Mutations in a nanobody designed against a cyanobacterial excisionase

The target, an excisionase from Cyanophyceae: MKTSPQLVTISEASRLLGSGYSRRSILRRVDSGEWREGFEWIDDRRAGAANRQIKINLTAVNEWRVKPAAKR

The starting binder, a 126-residue nanobody numbered sequentially: EVQLQASGGGLVQAGGSLRLSCAASGRTDGTYVMAWFRQAPGKEREFVTAINLYTGRTSYTDSVKGRFTISRDNAKNTVYLEMNSLKPEDTAVYYCATTSGSLDRDGRITELYAYWGQGTQVTVSS

Predicted structure:
Amino acid sequence: MKTSPQLVTISEASRLLGSGYSRRSILRRVDSGEWREGFEWIDDRRAGAANRQIKINLTAVNEWRVKPAAKR
Amino acid sequence: EVQLQASGGGLVQAGGSLRLSCAASGRTDGTYVMAWFRQAPGKEREFVTAINLYTGRTSYTDSVKGRFTISRDNAKNTVYLEMNSLKPEDTAVYYCATTSGSLDRDGRITELYAYWGQGTQVTVSS
């Protein structure tokens, strides 16, 4: 069964994921590498832009959430 | 339209090394992430590594950190995967994939990676 990715802004991800997923908490996971660039998130900036534009792949994050803590 | 050609697979003994290549052709002006995935027999395809083509930032799944290195040659529109200290558990078909530059700013797409290569077989014997 094929699942489509759901790419959202950090603010939208925080709202949809709920408790434990404040904007700061999401950024921590992005910056620490706990969530992997290219899978749980991407930098959707246009070429040449100085500032990153992070999008969260909710499909991938939800797969990450169901893993045992030792595997995350 | 982007076409990806993965190559460099083969049979290697455990502890050995291989280098995979993924060459992109066509309209590549919108691609900004290239990634490697792999699929072992009887298992789902899993993320291995990615490189951001604009920033050079890399990411790796835990099981390959320290052994695999992704790199790019922008002049050739080619990404490489150097695989060292190979284990039988690394046996899989390896696929390269890339995003397109047409991602919706609101994040609504049907596929994160729109373009995929055919894959190249890596077999690691003990």

The site centers on target residues Arg36 to Phe39 and the strand carrying Ile42 and Asp43, flanked by Pro5 to Leu7 and the Arg45 to Ala49 loop. The binder's CDR2 meets target Glu37, its framework covers Phe39, and its CDR3 reaches Leu7 and Ile42. Every structure, gain, loss and tie here is computed, not measured. Each mutant is compared with the parent, the best design so far.

According to the prediction, L112I makes the binder better at holding the target. In CDR3, Leu112 rests against target Pro5, Leu7 and Ile42; isoleucine keeps the latter two and trades Pro5 for Asn57. Its branching may fit this hydrophobic patch better. The mutant becomes the parent.

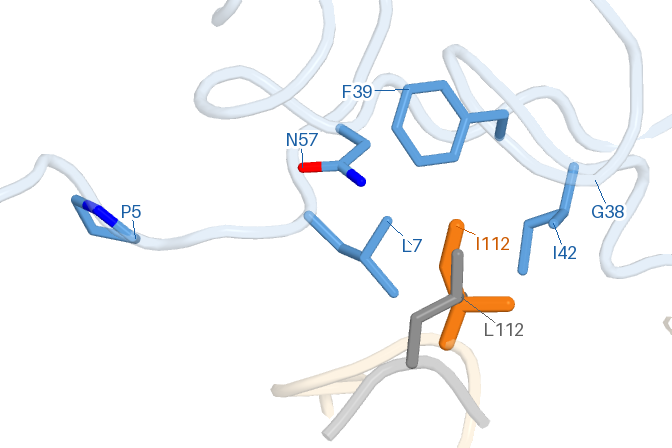
L112I near target Pro5, Leu7, Ile42 and Asn57, with the old side chain gray, the new one orange and target residues blue. Each close-up shows one of several predicted models, with close polar atoms joined by dashes; the text counts only contacts that most of the models share.

With V33N+N52R, predicted affinity falls sharply. In the parent, CDR1 Val33 grazes target Gly38 and CDR2 Asn52 hydrogen-bonds to Glu37. The mutant cannot be placed reliably. Arginine complements glutamate in charge but may be too long here, though either mutation could be responsible.

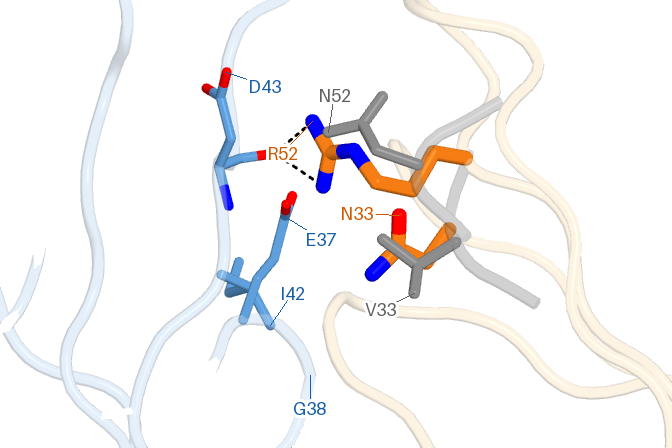
V33N+N52R near target Glu37, Gly38, Ile42 and Asp43.

With I112T in place, the modelled target is engaged far worse, and the binding position becomes uncertain. Threonine keeps the branching but is smaller and polar, which probably suits target Leu7 and Ile42 poorly.

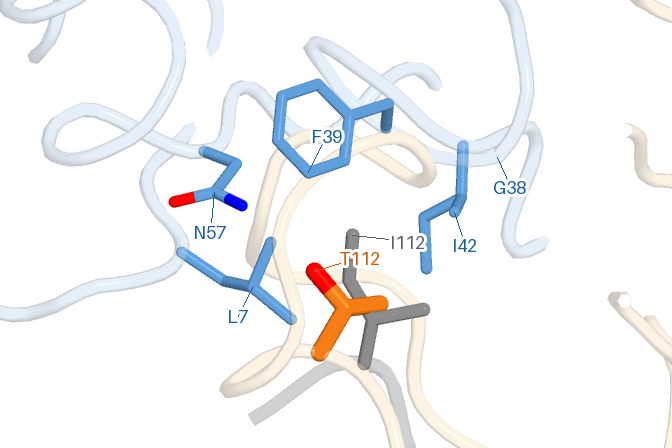
I112T, overlaid on the parent's pose, near target Leu7, Ile42 and Asn57.

In the Y32P+I112R mutant, the computed hold is much weaker, with no dependable binding geometry. CDR1 Tyr32 had touched target Ile42 and hydrogen-bonded to Asp44. Proline could distort that loop, and arginine brings charge to the hydrophobic patch; their effects cannot be separated.

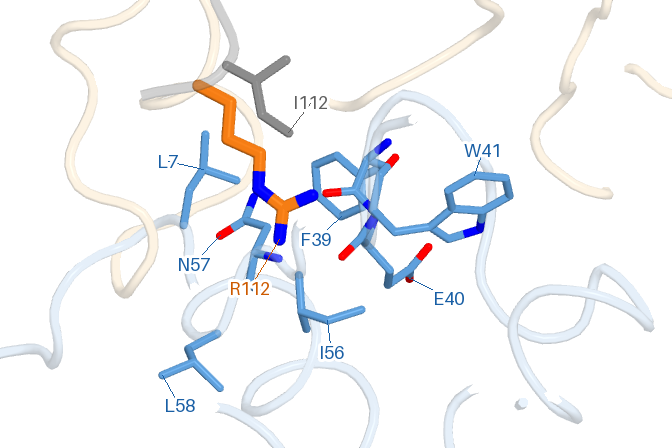
I112R, overlaid on the parent's pose, near target Leu7, Phe39 and Asn57.

The predicted verdict on Y32F+R57Y is greatly reduced binding, without a trustworthy model of the complex. Phenylalanine lacks the hydroxyl that Tyr32 offers target Asp44. Tyrosine cannot replace the salt bridges from CDR2 Arg57 to target Glu37 and Asp43. Either loss could matter.

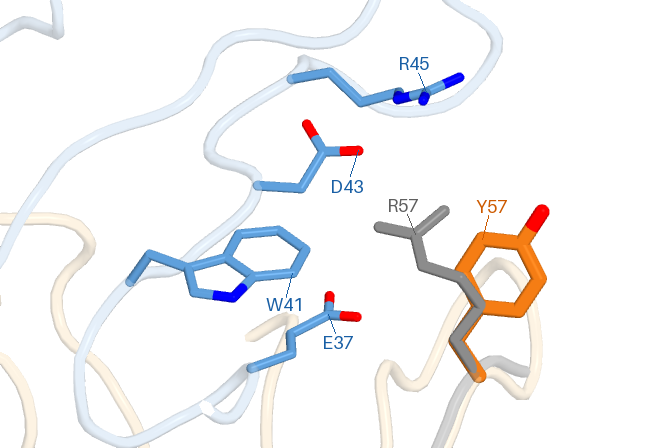
R57Y, overlaid on the parent's pose, near target Glu37, Asp43 and Arg45.

V33Y is likely beneficial for binding, by computation. Where valine only brushed target Gly38, tyrosine lies against Glu37, Gly38 and Ile42 and hydrogen-bonds to Glu37 and the Asp43 backbone. It seems to fill unused space while satisfying polar groups, although binder Tyr32 loses some contact with Asp44. This is the new parent.

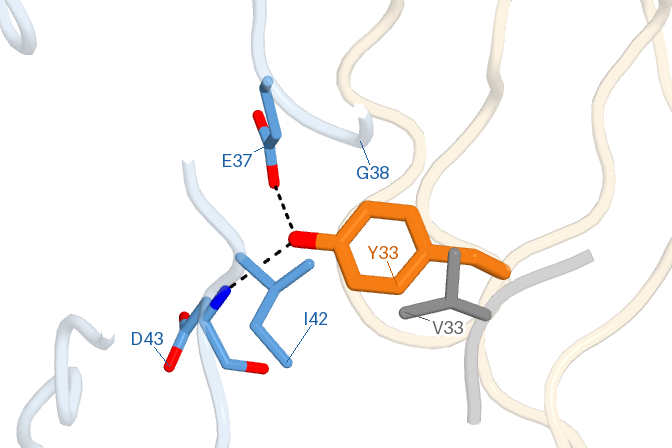
V33Y near target Glu37, Gly38, Ile42 and Asp43.

The prediction has S59F making the binder far worse at holding the target, and leaves its placement unresolved. CDR2 Ser59 sits against target Arg36 and Glu37, hydrogen-bonding to the Glu37 backbone. Phenylalanine cannot make that bond and is probably too bulky.

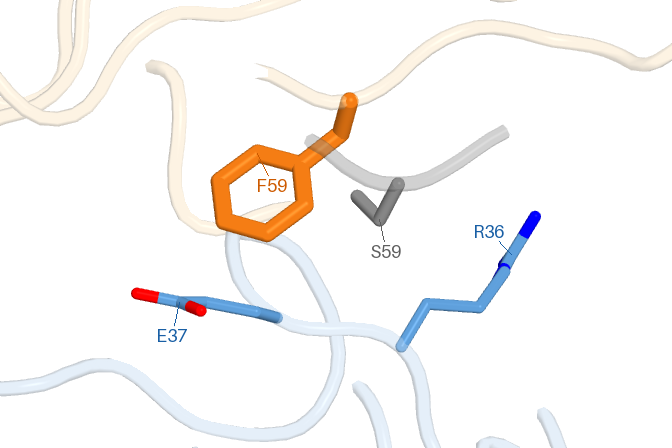
S59F near target Arg36 and Glu37.

When Y32G+D104L goes into the binder, predicted affinity rises. Glycine gives up Tyr32's contacts with target Ile42 and Asp44, while CDR3 Leu104 reaches Ile42, where aspartate had no lasting contact. Binder Thr31 now meets target Ala47, and Thr110 gains a backbone hydrogen bond to Gln6, though Arg105 comes near the like-charged target Arg46. Leucine may take over covering Ile42, but neither mutation is tested alone. Both are carried forward.

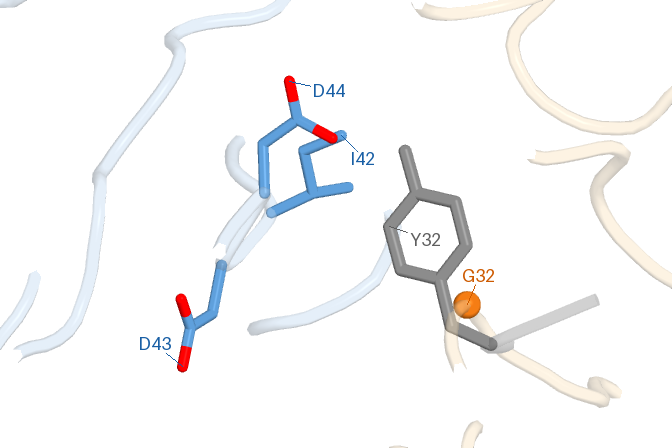
Y32G near target Ile42, Asp43 and Asp44.

With I109L+T110S, the target is predicted to be engaged about as well as by the parent. CDR3 position 109 only skims target Gln6 with either side chain, and Ser110 loses the backbone hydrogen bond to it. This edge appears tolerant. The parent stays.

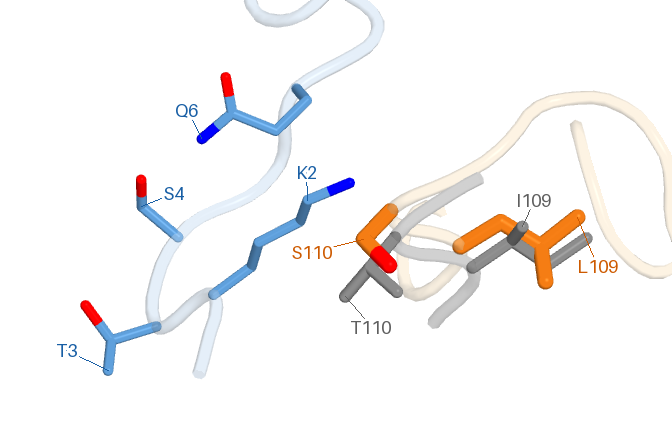
I109L+T110S near target Lys2, Thr3, Ser4 and Gln6.

In the Y113E mutant, the modelled hold is far weaker, and no reliable arrangement emerges. CDR3 Tyr113 covers target Gly38 and hydrogen-bonds to its backbone. Glycine leaves room for a ring to lie close, whereas glutamate offers less surface and may be repelled by nearby acidic residues.

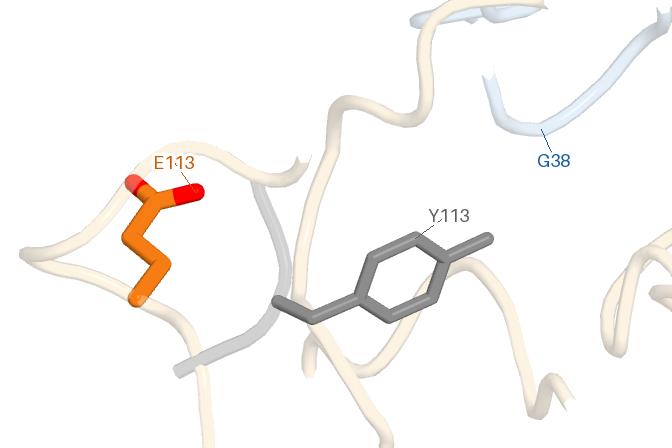
Y113E, overlaid on the parent's pose, near target Gly38.

For T110P+I112A, the computed verdict is severely reduced binding, with the pose in doubt. Proline constrains the backbone that bonds to target Gln6, and alanine is probably too short to cover Leu7 and Ile42. The latter reading agrees with I112T, but proline may contribute.

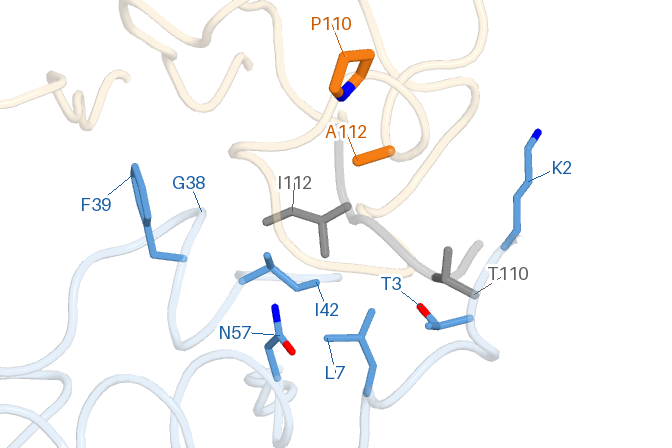
T110P+I112A near target Lys2, Leu7 and Ile42.

T31L+A50K is predicted to be highly detrimental, and yields no credible docking position. In the parent, CDR1 Thr31 touches target Ala47, and CDR2 Ala50 lies just within reach of Glu37 and Gly38. Lysine may crowd the center of the interface, though leucine could share the blame.

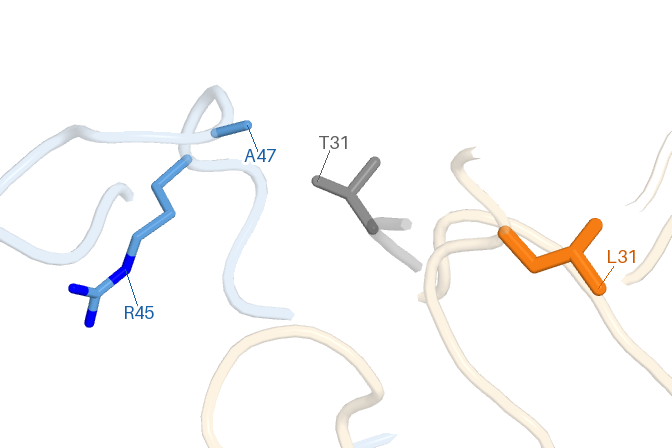
T31L, overlaid on the parent's pose, near target Arg45 and Ala47.

According to the prediction, E111P leaves the binder about equally good at holding the target. CDR3 Glu111 has only a glancing contact with target Gln6, and proline has no persistent one. Binder Thr110 again loses its hydrogen bond, suggesting that bond is dispensable. The parent is kept.

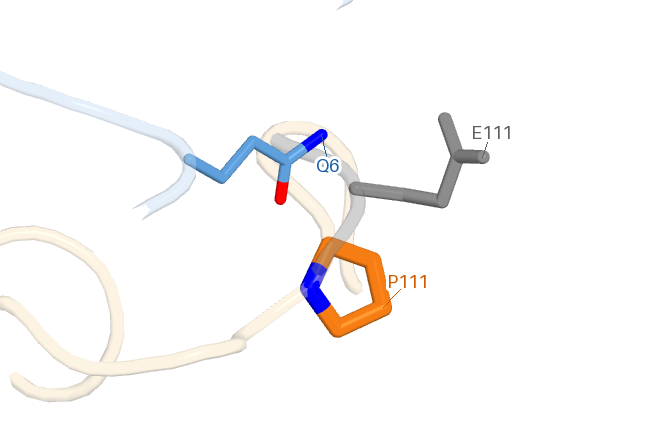
E111P near target Gln6.

Putting T31I+S59L into the binder lowers predicted affinity steeply. Ile31 loses target Ala47, and Leu59 still touches Glu37 but loses Arg36 and the backbone hydrogen bond. The binder shifts, gaining a contact from Ile109 to target Pro5 but separating Tyr33 from Gly38, Phe37 from Phe39, and Phe47 from Arg36. Together with S59F, this suggests that position 59 needs a small polar residue, although Ile31 may also contribute.

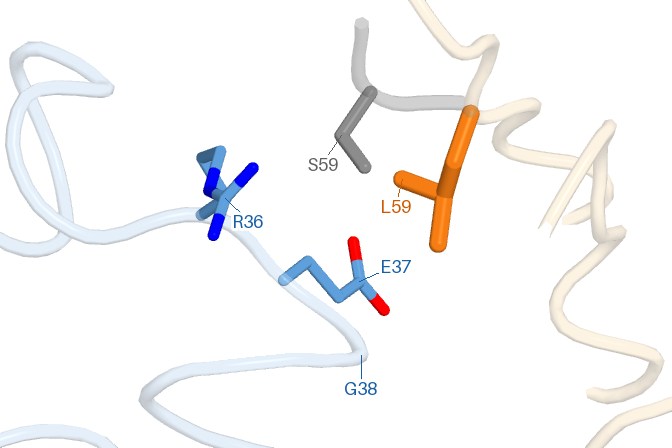
S59L near target Arg36, Glu37 and Gly38.

With Y33L in place, modelled engagement is much worse. Leucine still contacts target Glu37, Gly38 and Ile42, but cannot hydrogen-bond to Glu37 or Asp43. Binder Phe47 gains contact with target Gly38, while Thr31 loses Ala47 and the bonds from Tyr54 to Gly48 and Thr110 to Gln6 disappear. Hydrophobic bulk alone appears insufficient here.

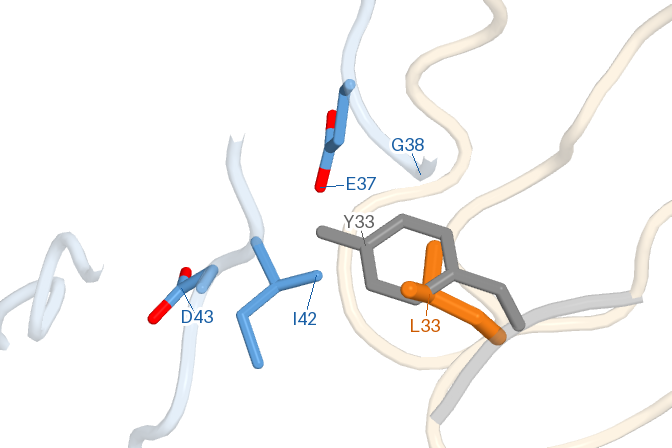
Y33L near target Glu37, Gly38, Ile42 and Asp43.

In the Y54L mutant, the predicted hold is essentially unchanged. Like tyrosine, leucine at this CDR2 position leans on target Arg45 and Ala47, but it drops the hydrogen bond to the Gly48 backbone. Nonpolar contact seems enough here, and the parent stands.

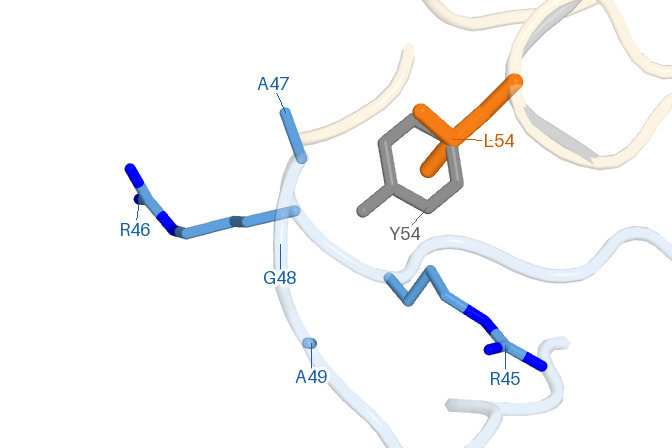
Y54L near target Arg45, Ala47 and Gly48.

The best design carries Y32G+V33Y+D104L+L112I. It is predicted to bind far better than the starting nanobody, with a confidently modelled interface.

Its sequence: EVQLQASGGGLVQAGGSLRLSCAASGRTDGTGYMAWFRQAPGKEREFVTAINLYTGRTSYTDSVKGRFTISRDNAKNTVYLEMNSLKPEDTAVYYCATTSGSLLRDGRITEIYAYWGQGTQVTVSS

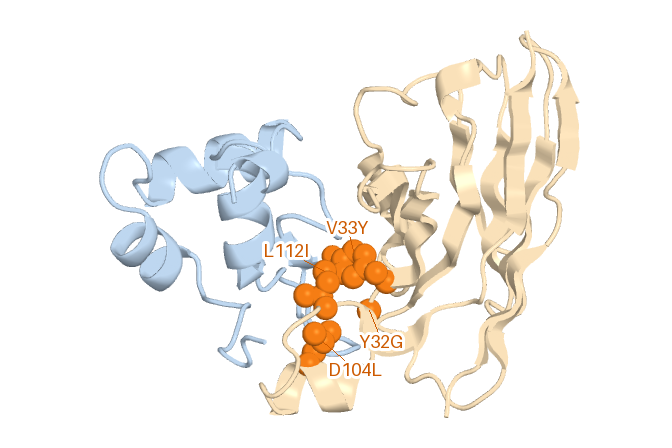
The final complex, with the target pale blue, the binder pale orange and side chains that differ from the start as orange spheres.

The predictions favor a binder that surrounds target Glu37 and Gly38 with polar partners and covers Leu7 and Ile42 with hydrophobic ones. Binder position 33 does best with tyrosine, which supplies both a ring and hydrogen bonds. Position 59 favors small, polar serine, and position 113 favors tyrosine over glutamate. Position 112 prefers isoleucine to leucine and fares badly with threonine. Leu104 paired with Gly32 also suits the Ile42 surface.

Binder Asn52 and Arg57 are worth keeping as partners for target Glu37, though they are only changed in combinations. Framework Phe37, Phe47 and Thr61 meet target Phe39 and Arg36 and remain untested. Binder positions 54 and 109 to 111 tolerate some variation. The predictions argue against bulk at 59, against losing the hydrogen bonds at 33 and, less certainly, against long charged side chains at 50, 52 and 112 or larger hydrophobic ones at 31.